The target was the MmyB-like transcription regulator ligand binding domain-containing protein.

Target sequence: MNDLTPGYWCECWTEDLAQTRRPALLGCFDAYSAAQADRWIAIALRSITSALEPAEAEAAWDWLYDGRITTREALLRSEPCTVSVNNATTRITWTARPVLFLPLAHRQNTELPACAEQFRPHASDPEPD

Starting minibinder sequence: MDWSSFFKLFRELVVKFNGSEKVIEAFLELADEFEDYFSEEDKEEARELRKWLRRELRKARRR

This is the structural model for those sequences.
């Protein structure tokens, strides 16, 4: 029985560049493979591409087609990643970082963070489907 | 996969993009694309999200 599970802690943040307020967390996700992590980012990014200015939309599609592969490879090497887009004065940022997750029963109670930030994964995720 | 986290994120992104018709339509398409992967609990949550998105879409089209 394994008490800690390697994976990736994913977050999506928003920041108002016209103001000096702290970034706000929009959502988070427990990924148990590099593919799950990059897919979570890709689905969200794809959903907003039509609302981005042309230059930002082009950059988003470049990531969706090509940068996503580089991101997955970095995650497989236990390196964190960051993907950002701007829309007018708003920046939206996704991060994914390697972590060791606490057991699911503990996380379902939601009193503690989903990951142990002081731990690093021991091994990369196996090949995804 | 935890679809509840996606559904929460989708609501937040619609708000951040001021109820953009294009963003709302993209989310409706994504929900349809992935429906076969939803559990019954996820389908209920997705139904409520679709109701909300359709209200936001009507608002966007009236503007």
């Amino acid at each position: 029985m394994n008490d800690l599970t390697p994976g990736y802690w994913c977050e999506c943040w928003t920041e108002d560049l016209a103001q000096t307020r702290r970034p706000a967390l929009l959502g988070c996700f427990d990924a148990y493979s590099a593919a799950q992590a990059d897919r979570w980012i890709a689905i969200a990014l794809r959903s907003i591409t039509s609302a981005l200015e042309p230059a930002e939309a082009e950059a988003a599609w470049d990531w969706l087609y090509d940068g996503r592969i580089t991101t997955r490879e970095a995650l497989l090497r236990s390196e964190p990643c960051t993907v950002s887009v701007n829309n007018a004065t708003t920046r939206i940022t996704w991060t994914a970082r390697p972590v060791l997750f606490l057991p699911l029963a503990h996380r379902q109670n939601t009193e503690l963070p989903a990951c142990a930030e002081q731990f690093r994964p021991h091994a990369s995720d196996p090949e995804p489907d | 996969m935890d679809w509840s986290s996606f559904f929460k994120l989708f609501r937040e992104l619609v708000v951040k993009f001021n109820g953009s018709e294009k963003v709302i339509e993209a989310f409706l398409e994504l929900a349809d694309e992935f429906e076969d992967y939803f559990s019954e609990e996820d389908k209920e949550e997705a139904r409520e999200l679709r109701k909300w998105l359709r209200r936001e879409l009507r608002k966007a089209r009236r503007r």

All structures and outcomes described here were computed predictions rather than laboratory measurements.

The first variant changed binder glutamate 12 to aspartate and phenylalanine 17 to tyrosine, both in the first helix. Glu12 had rested against target Leu26, and Phe17 among target Ile48, Ala51, Leu52, Asn87 and Ile92. The predicted effect on affinity was strongly detrimental, and the starting design remained the current lead. No reliable pose emerged, although a hydroxyl in that largely nonpolar pocket was a plausible liability.

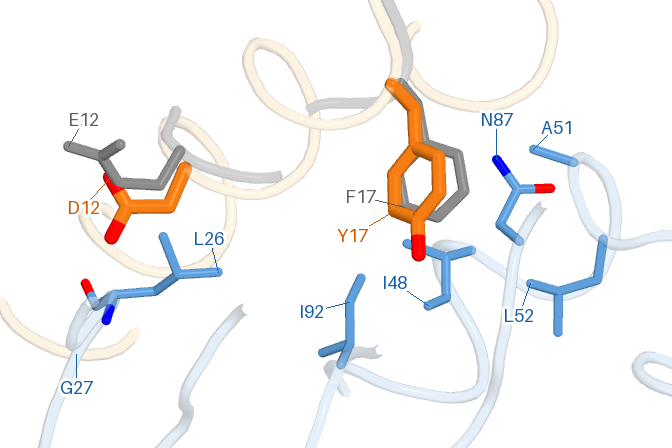
Phenylalanine 17 to tyrosine and glutamate 12 to aspartate, overlaid on the earlier pose, with old side chains gray, new ones orange and target residues, including Leu26, Ile48 and Ile92, blue. Throughout, dashed lines are the polar contacts of just the one model drawn; the discussion ignores those that don't recur across predictions.

The second variant changed leucine 9 to phenylalanine and glutamate 33 to glutamine. Leu9, in the first helix, had touched target Cys12, Leu26 and Trp40, while Glu33, in the second, had formed a salt bridge with target Arg46. Binding was predicted to weaken relative to the current lead. The binder could not be placed with confidence; crowding by the ring, loss of the charge pair or both may have contributed.

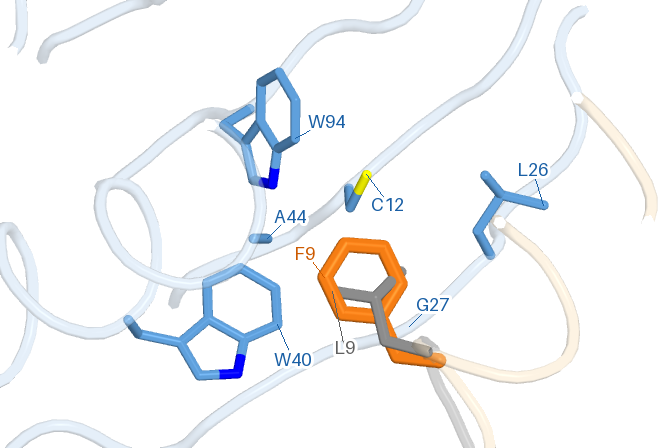
Leucine 9 to phenylalanine, overlaid on the earlier pose near target Cys12, Leu26 and Trp40.

The third variant combined leucine 9 to tryptophan with glutamate 33 to glutamine, again altering the residues beside target Trp40 and Arg46. Adding these replacements was expected to make binding much weaker, and neither was kept. No dependable pose was obtained. Because Gln33 was shared with the preceding variant, the steeper decline pointed to tryptophan, suggesting limited room at position 9.

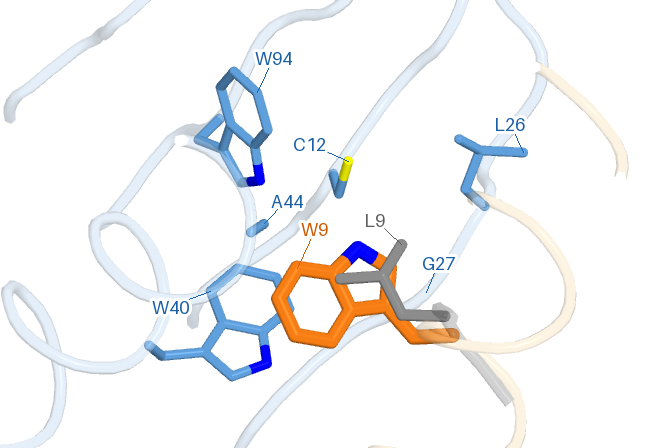
Leucine 9 to tryptophan, with target Cys12, Leu26, Trp40 and Trp94.

The fourth variant changed phenylalanine 6 to isoleucine and leucine 13 to phenylalanine in the first helix. Phe6 had contacted target Trp40 and Ile43, and Leu13 target Ile48 and Ile92. With both replacements made, modelled affinity climbed sharply, and this variant became the current lead. Ile6 retained the same partners, whereas Phe13 kept those of leucine and also reached target Cys12, Leu26, Ala44 and Trp94. The ring probably filled a hydrophobic pocket between the target's helix and strands more completely, although neither replacement was tested alone. Elsewhere, binder Ser5 gained a hydrogen bond to target Trp40, and binder Met1 and Trp3 met target Arg39 and Ile43, respectively. Binder Val23, Ala26 and Leu30 lost some packing.

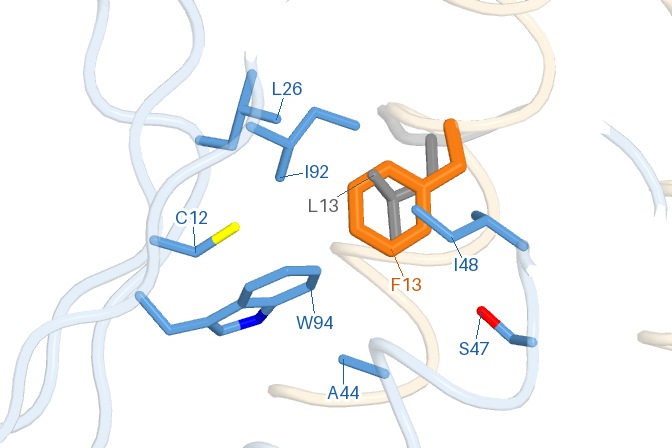
Leucine 13 to phenylalanine, with target Cys12, Leu26, Ala44, Ile48, Ile92 and Trp94.

The fifth variant changed leucine 9 to proline and phenylalanine 34 to arginine. Leu9 had lain against target Cys12, Leu26 and Trp40, while Phe34, in the second helix, had only grazed target Arg46. Relative to the current lead, the pair was predicted to strongly disfavor complex formation. The bound arrangement was uncertain. Proline, which lacks a backbone amide hydrogen, may have disrupted the first helix, and the arginine may have been repelled by target Arg46.

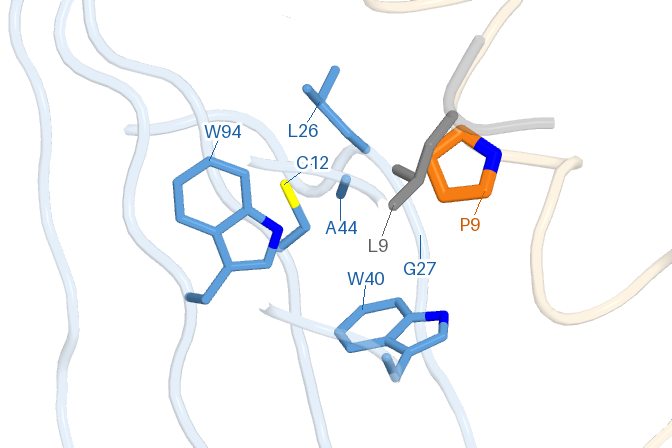
Leucine 9 to proline, with target Cys12, Leu26 and Trp40.

The sixth variant changed glutamate 12 to leucine and phenylalanine 13 to leucine. Glu12 had touched target Leu26, and Phe13 had spanned the pocket from target Cys12 to Ile48. The computed effect on affinity was strongly detrimental. Leu12 still met target Leu26, but Leu13 reached only target Ile48 and Ile92. New contacts from binder Phe10 and Val23 to target Ile43 and Ile48 apparently did not compensate. Together with the fourth variant, this suggested that leucine underfilled the pocket.

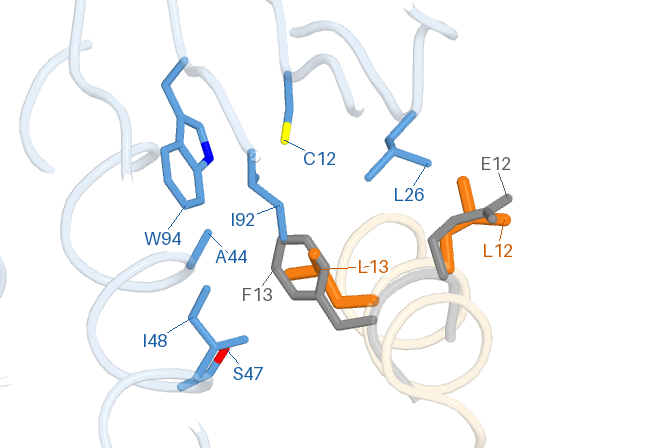
Phenylalanine 13 to leucine and glutamate 12 to leucine, with target Leu26, Ile48, Ile92 and Trp94.

The seventh variant changed leucine 9 to tyrosine and phenylalanine 13 to glutamate. The original residues, a helical turn apart, had both contacted target Cys12 and Leu26. Binding was predicted to be greatly weakened relative to the current lead. No trustworthy pose was available, but burying a carboxylate among nonpolar residues is usually costly, and tyrosine may have crowded position 9 as the other rings appeared to.

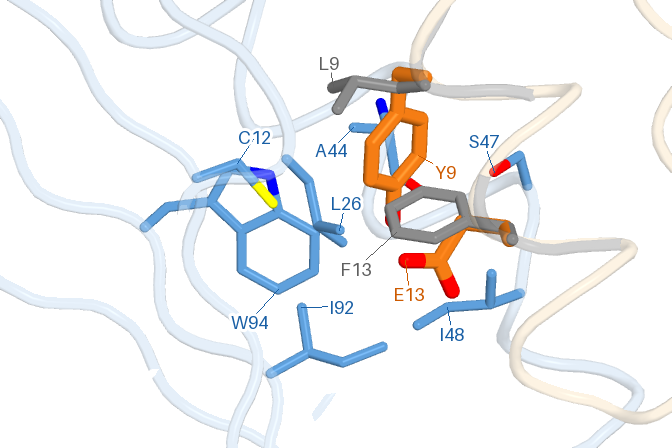
Leucine 9 to tyrosine and phenylalanine 13 to glutamate, overlaid on the earlier pose near target Cys12, Leu26 and Trp94.

The eighth variant changed isoleucine 6 to threonine and phenylalanine 10 to leucine. In the first helix, Ile6 had leaned on target Trp40 and Ile43, and Phe10 on target Ser47. Adding these replacements was expected to make binding weaker, so the current lead stood. Both new residues merely brushed those partners, although binder Leu9 gained contact with target Ala44. The smaller side chains probably covered the target helix less well.

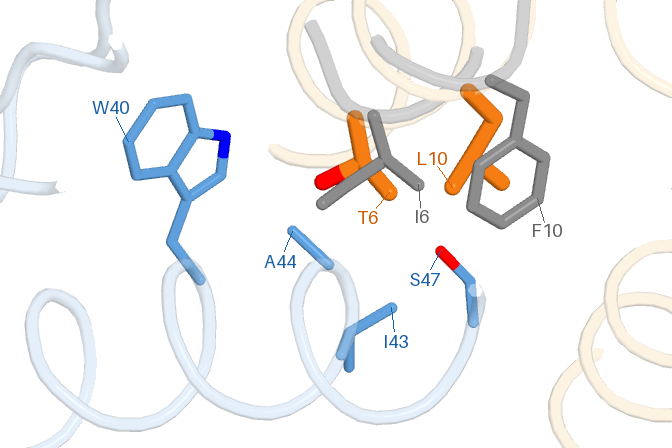
Isoleucine 6 to threonine and phenylalanine 10 to leucine, with target Trp40, Ile43 and Ser47.

The ninth variant changed methionine 1 to glutamate and lysine 16 to leucine. The terminal Met1 had touched target Arg39 and Ile43, and Lys16, late in the first helix, target Thr14. With these replacements, predicted affinity climbed, and both were carried into the current lead. Glu1 made no persistent contact, while Leu16 settled against target Thr90 and Ile92. A nonpolar side chain plausibly suited this strand surface better than lysine, though a contribution from Glu1 could not be excluded.

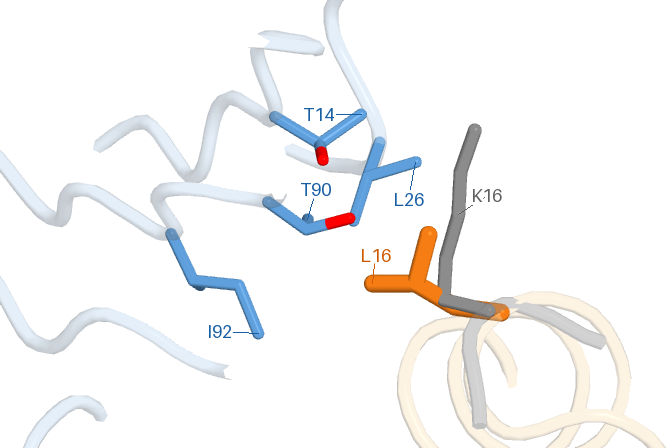
Lysine 16 to leucine, with target Thr14, Leu26, Thr90 and Ile92.

The tenth variant changed aspartate 2 to asparagine and valine 15 to isoleucine, both in the first helix. Asp2 had contacted target Phe29, whereas Val15 had no stable partner on the target. Relative to the current lead, the pair seemed in the prediction to leave complex formation essentially unaffected, and it was not adopted. Asn2 only skimmed target Phe29 and Ile15 stayed unengaged, consistent with conservative changes at the periphery.

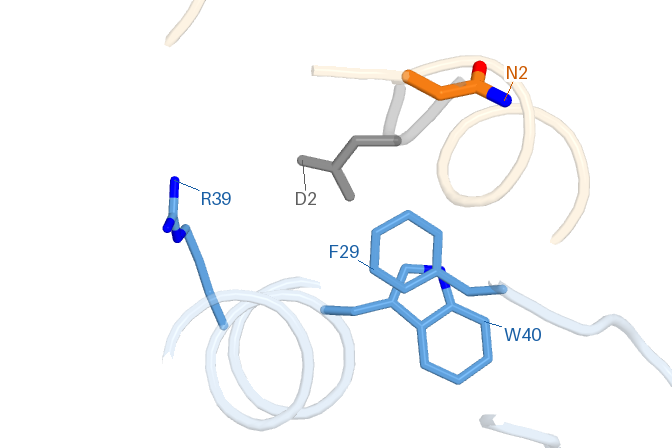
Aspartate 2 to asparagine, with target Phe29, Arg39 and Trp40.

The eleventh variant changed phenylalanine 17 to methionine and leucine 30 to tyrosine. Phe17 had contacted target Ile48, Ala51, Asn87 and Ile92, and Leu30, in the second helix, target Arg46 and Ser47. The predicted effect on affinity was strongly detrimental. Met17 no longer reached target Asn87 or Ile92, while Tyr30 kept its predecessor's partners and added a hydrogen bond to target Arg46. Lost packing against the strands was the likelier cause, but the replacements were not separated.

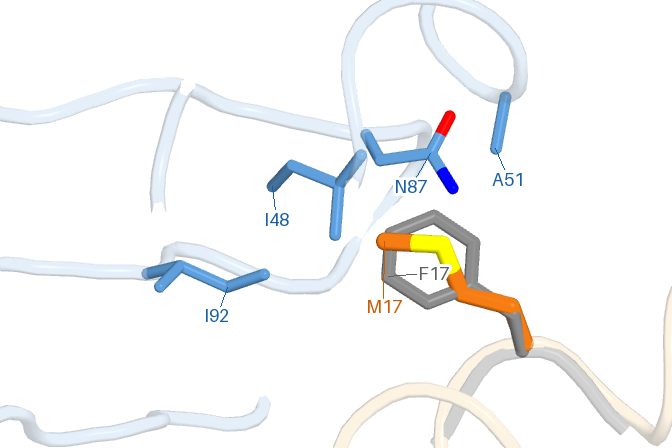
Phenylalanine 17 to methionine, with target Ile48, Ala51, Asn87 and Ile92.

The twelfth variant changed phenylalanine 13 to methionine and glutamate 33 to aspartate. Phe13 had occupied the pocket beside target Trp94, and Glu33 had paired with target Arg46. Computed binding was greatly weakened relative to the current lead. Met13 retained target Leu26, Ile48, Ile92 and Trp94 but missed Cys12 and Ala44, and Asp33 lost the salt bridge. Binder Leu16 gained contact with target Thr14. Flexible methionine probably filled the pocket less well than a ring, and aspartate appeared too short to sustain the charge pair.

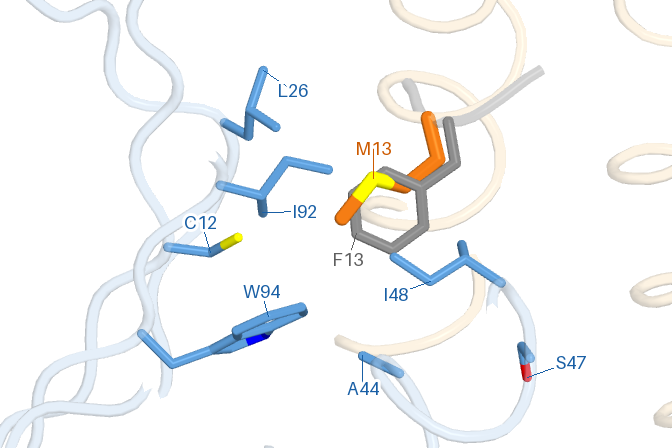
Phenylalanine 13 to methionine, with target Cys12, Ala44, Ile48 and Trp94.

The thirteenth variant changed phenylalanine 13 to tyrosine and phenylalanine 17 to isoleucine. Both original rings had pressed against target Ile48 and Ile92. Adding these replacements was expected to make binding much weaker. The complex could not be modelled reliably, so any explanation was tentative: the tyrosine hydroxyl may have been buried without a partner, and isoleucine may have lacked the reach of a ring.

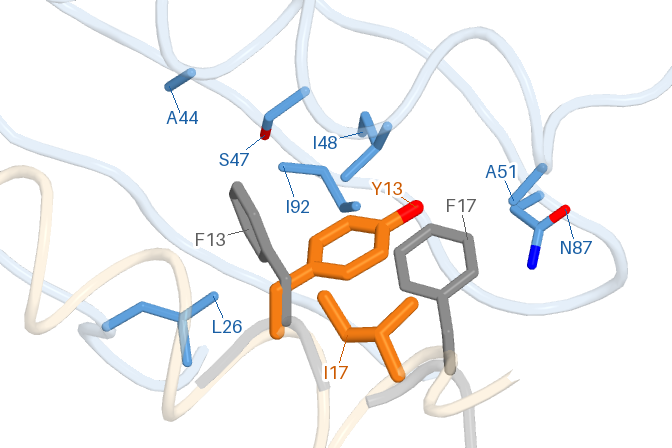
Phenylalanine 13 to tyrosine and phenylalanine 17 to isoleucine, overlaid on the earlier pose near target Ile48, Ala51 and Ile92.

The fourteenth variant changed alanine 26 to arginine and phenylalanine 27 to threonine. These neighbors in the second helix had both touched target Ser47. With the pair in place, predicted affinity climbed substantially, and the variant became the current lead. Arg26 maintained contact with target Ser47, while Thr27 scarcely reached it. Binder Phe10 gained packing against target Ile43, and binder Val23 against target Ile48. The replaced residues' own contacts did not explain the gain; removing the bulky ring may have let the helices seat more favorably.

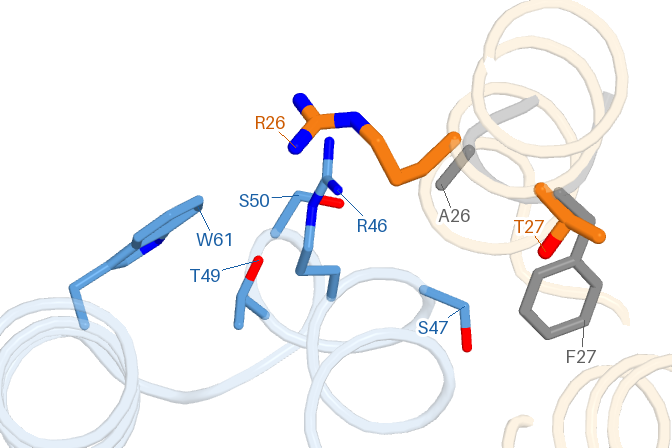
Alanine 26 to arginine and phenylalanine 27 to threonine, with target Arg46, Ser47 and Ser50.

The fifteenth variant changed arginine 26 to lysine and tyrosine 37 to glutamate. Arg26 had rested on target Ser47, while Tyr37, further along the second helix, had made no lasting target contact. Binding was predicted to be about unchanged relative to the current lead, which was retained. Lys26 still touched target Ser47 but lay near the like charge of target Arg46, and Glu37 formed a salt bridge with target Arg39. These effects may have cancelled, or both may have been small.

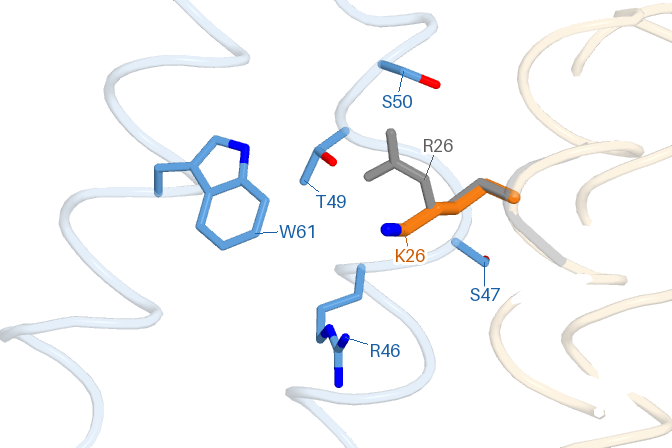
Arginine 26 to lysine, with target Arg46, Ser47 and Ser50.

The sixteenth variant changed phenylalanine 13 to valine and phenylalanine 17 to arginine. The rings had shared target Ile48 and Ile92, with Phe13 extending to target Trp94 and Phe17 to target Leu52. Relative to the current lead, the pair was predicted to strongly disfavor complex formation, and it was discarded. No credible pose resulted. Valine presumably left much of its pocket empty, while arginine brought charge to a largely nonpolar site.

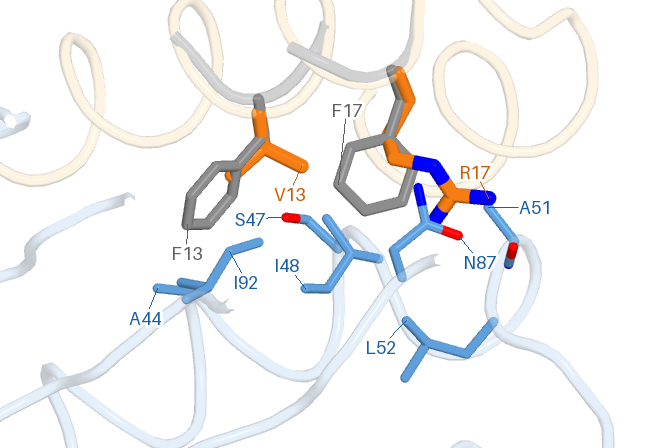
Phenylalanine 13 to valine and phenylalanine 17 to arginine, overlaid on the earlier pose near target Ile48, Leu52 and Ile92.

The best design overall was the fourteenth variant, which had a confidently modelled interface and was predicted to bind far better than the starting design. It carried methionine 1 to glutamate, phenylalanine 6 to isoleucine, leucine 13 to phenylalanine, lysine 16 to leucine, alanine 26 to arginine and phenylalanine 27 to threonine.

Final sequence: EDWSSIFKLFREFVVLFNGSEKVIERTLELADEFEDYFSEEDKEEARELRKWLRRELRKARRR

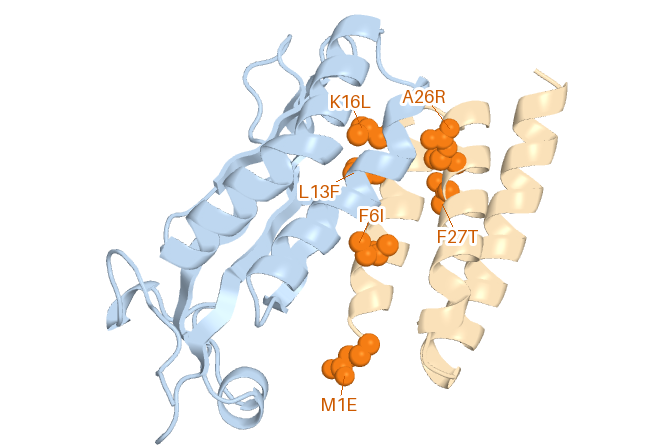
The whole final complex, with the target pale blue, the binder pale orange and side chains that differ from the start as orange spheres.

Overall, the predictions favored a closely fitted hydrophobic face on the binder's first helix. At its center were Phe13, in the pocket formed by target Cys12, Leu26, Ala44, Ile48, Ile92 and Trp94, and Phe17, bridging target Ile48 and Ala51 to Asn87 and Ile92. Around them, the preferred binder residues were Leu9 beside target Trp40, Ile6 and Phe10 along target Ile43, and Leu16 against target Thr90 and Ile92. On the second helix, the predictions favored Arg26 together with Thr27 near target Ser47, and a glutamate at position 33 long enough to pair with target Arg46. They disfavored variants with aromatic rings or proline at position 9, smaller or more polar side chains at 13 and 17, or reduced bulk at 6 and 10 together. Because replacements were made in pairs, these preferences were largely inferred, and were best supported at the repeatedly varied positions 9, 13 and 17.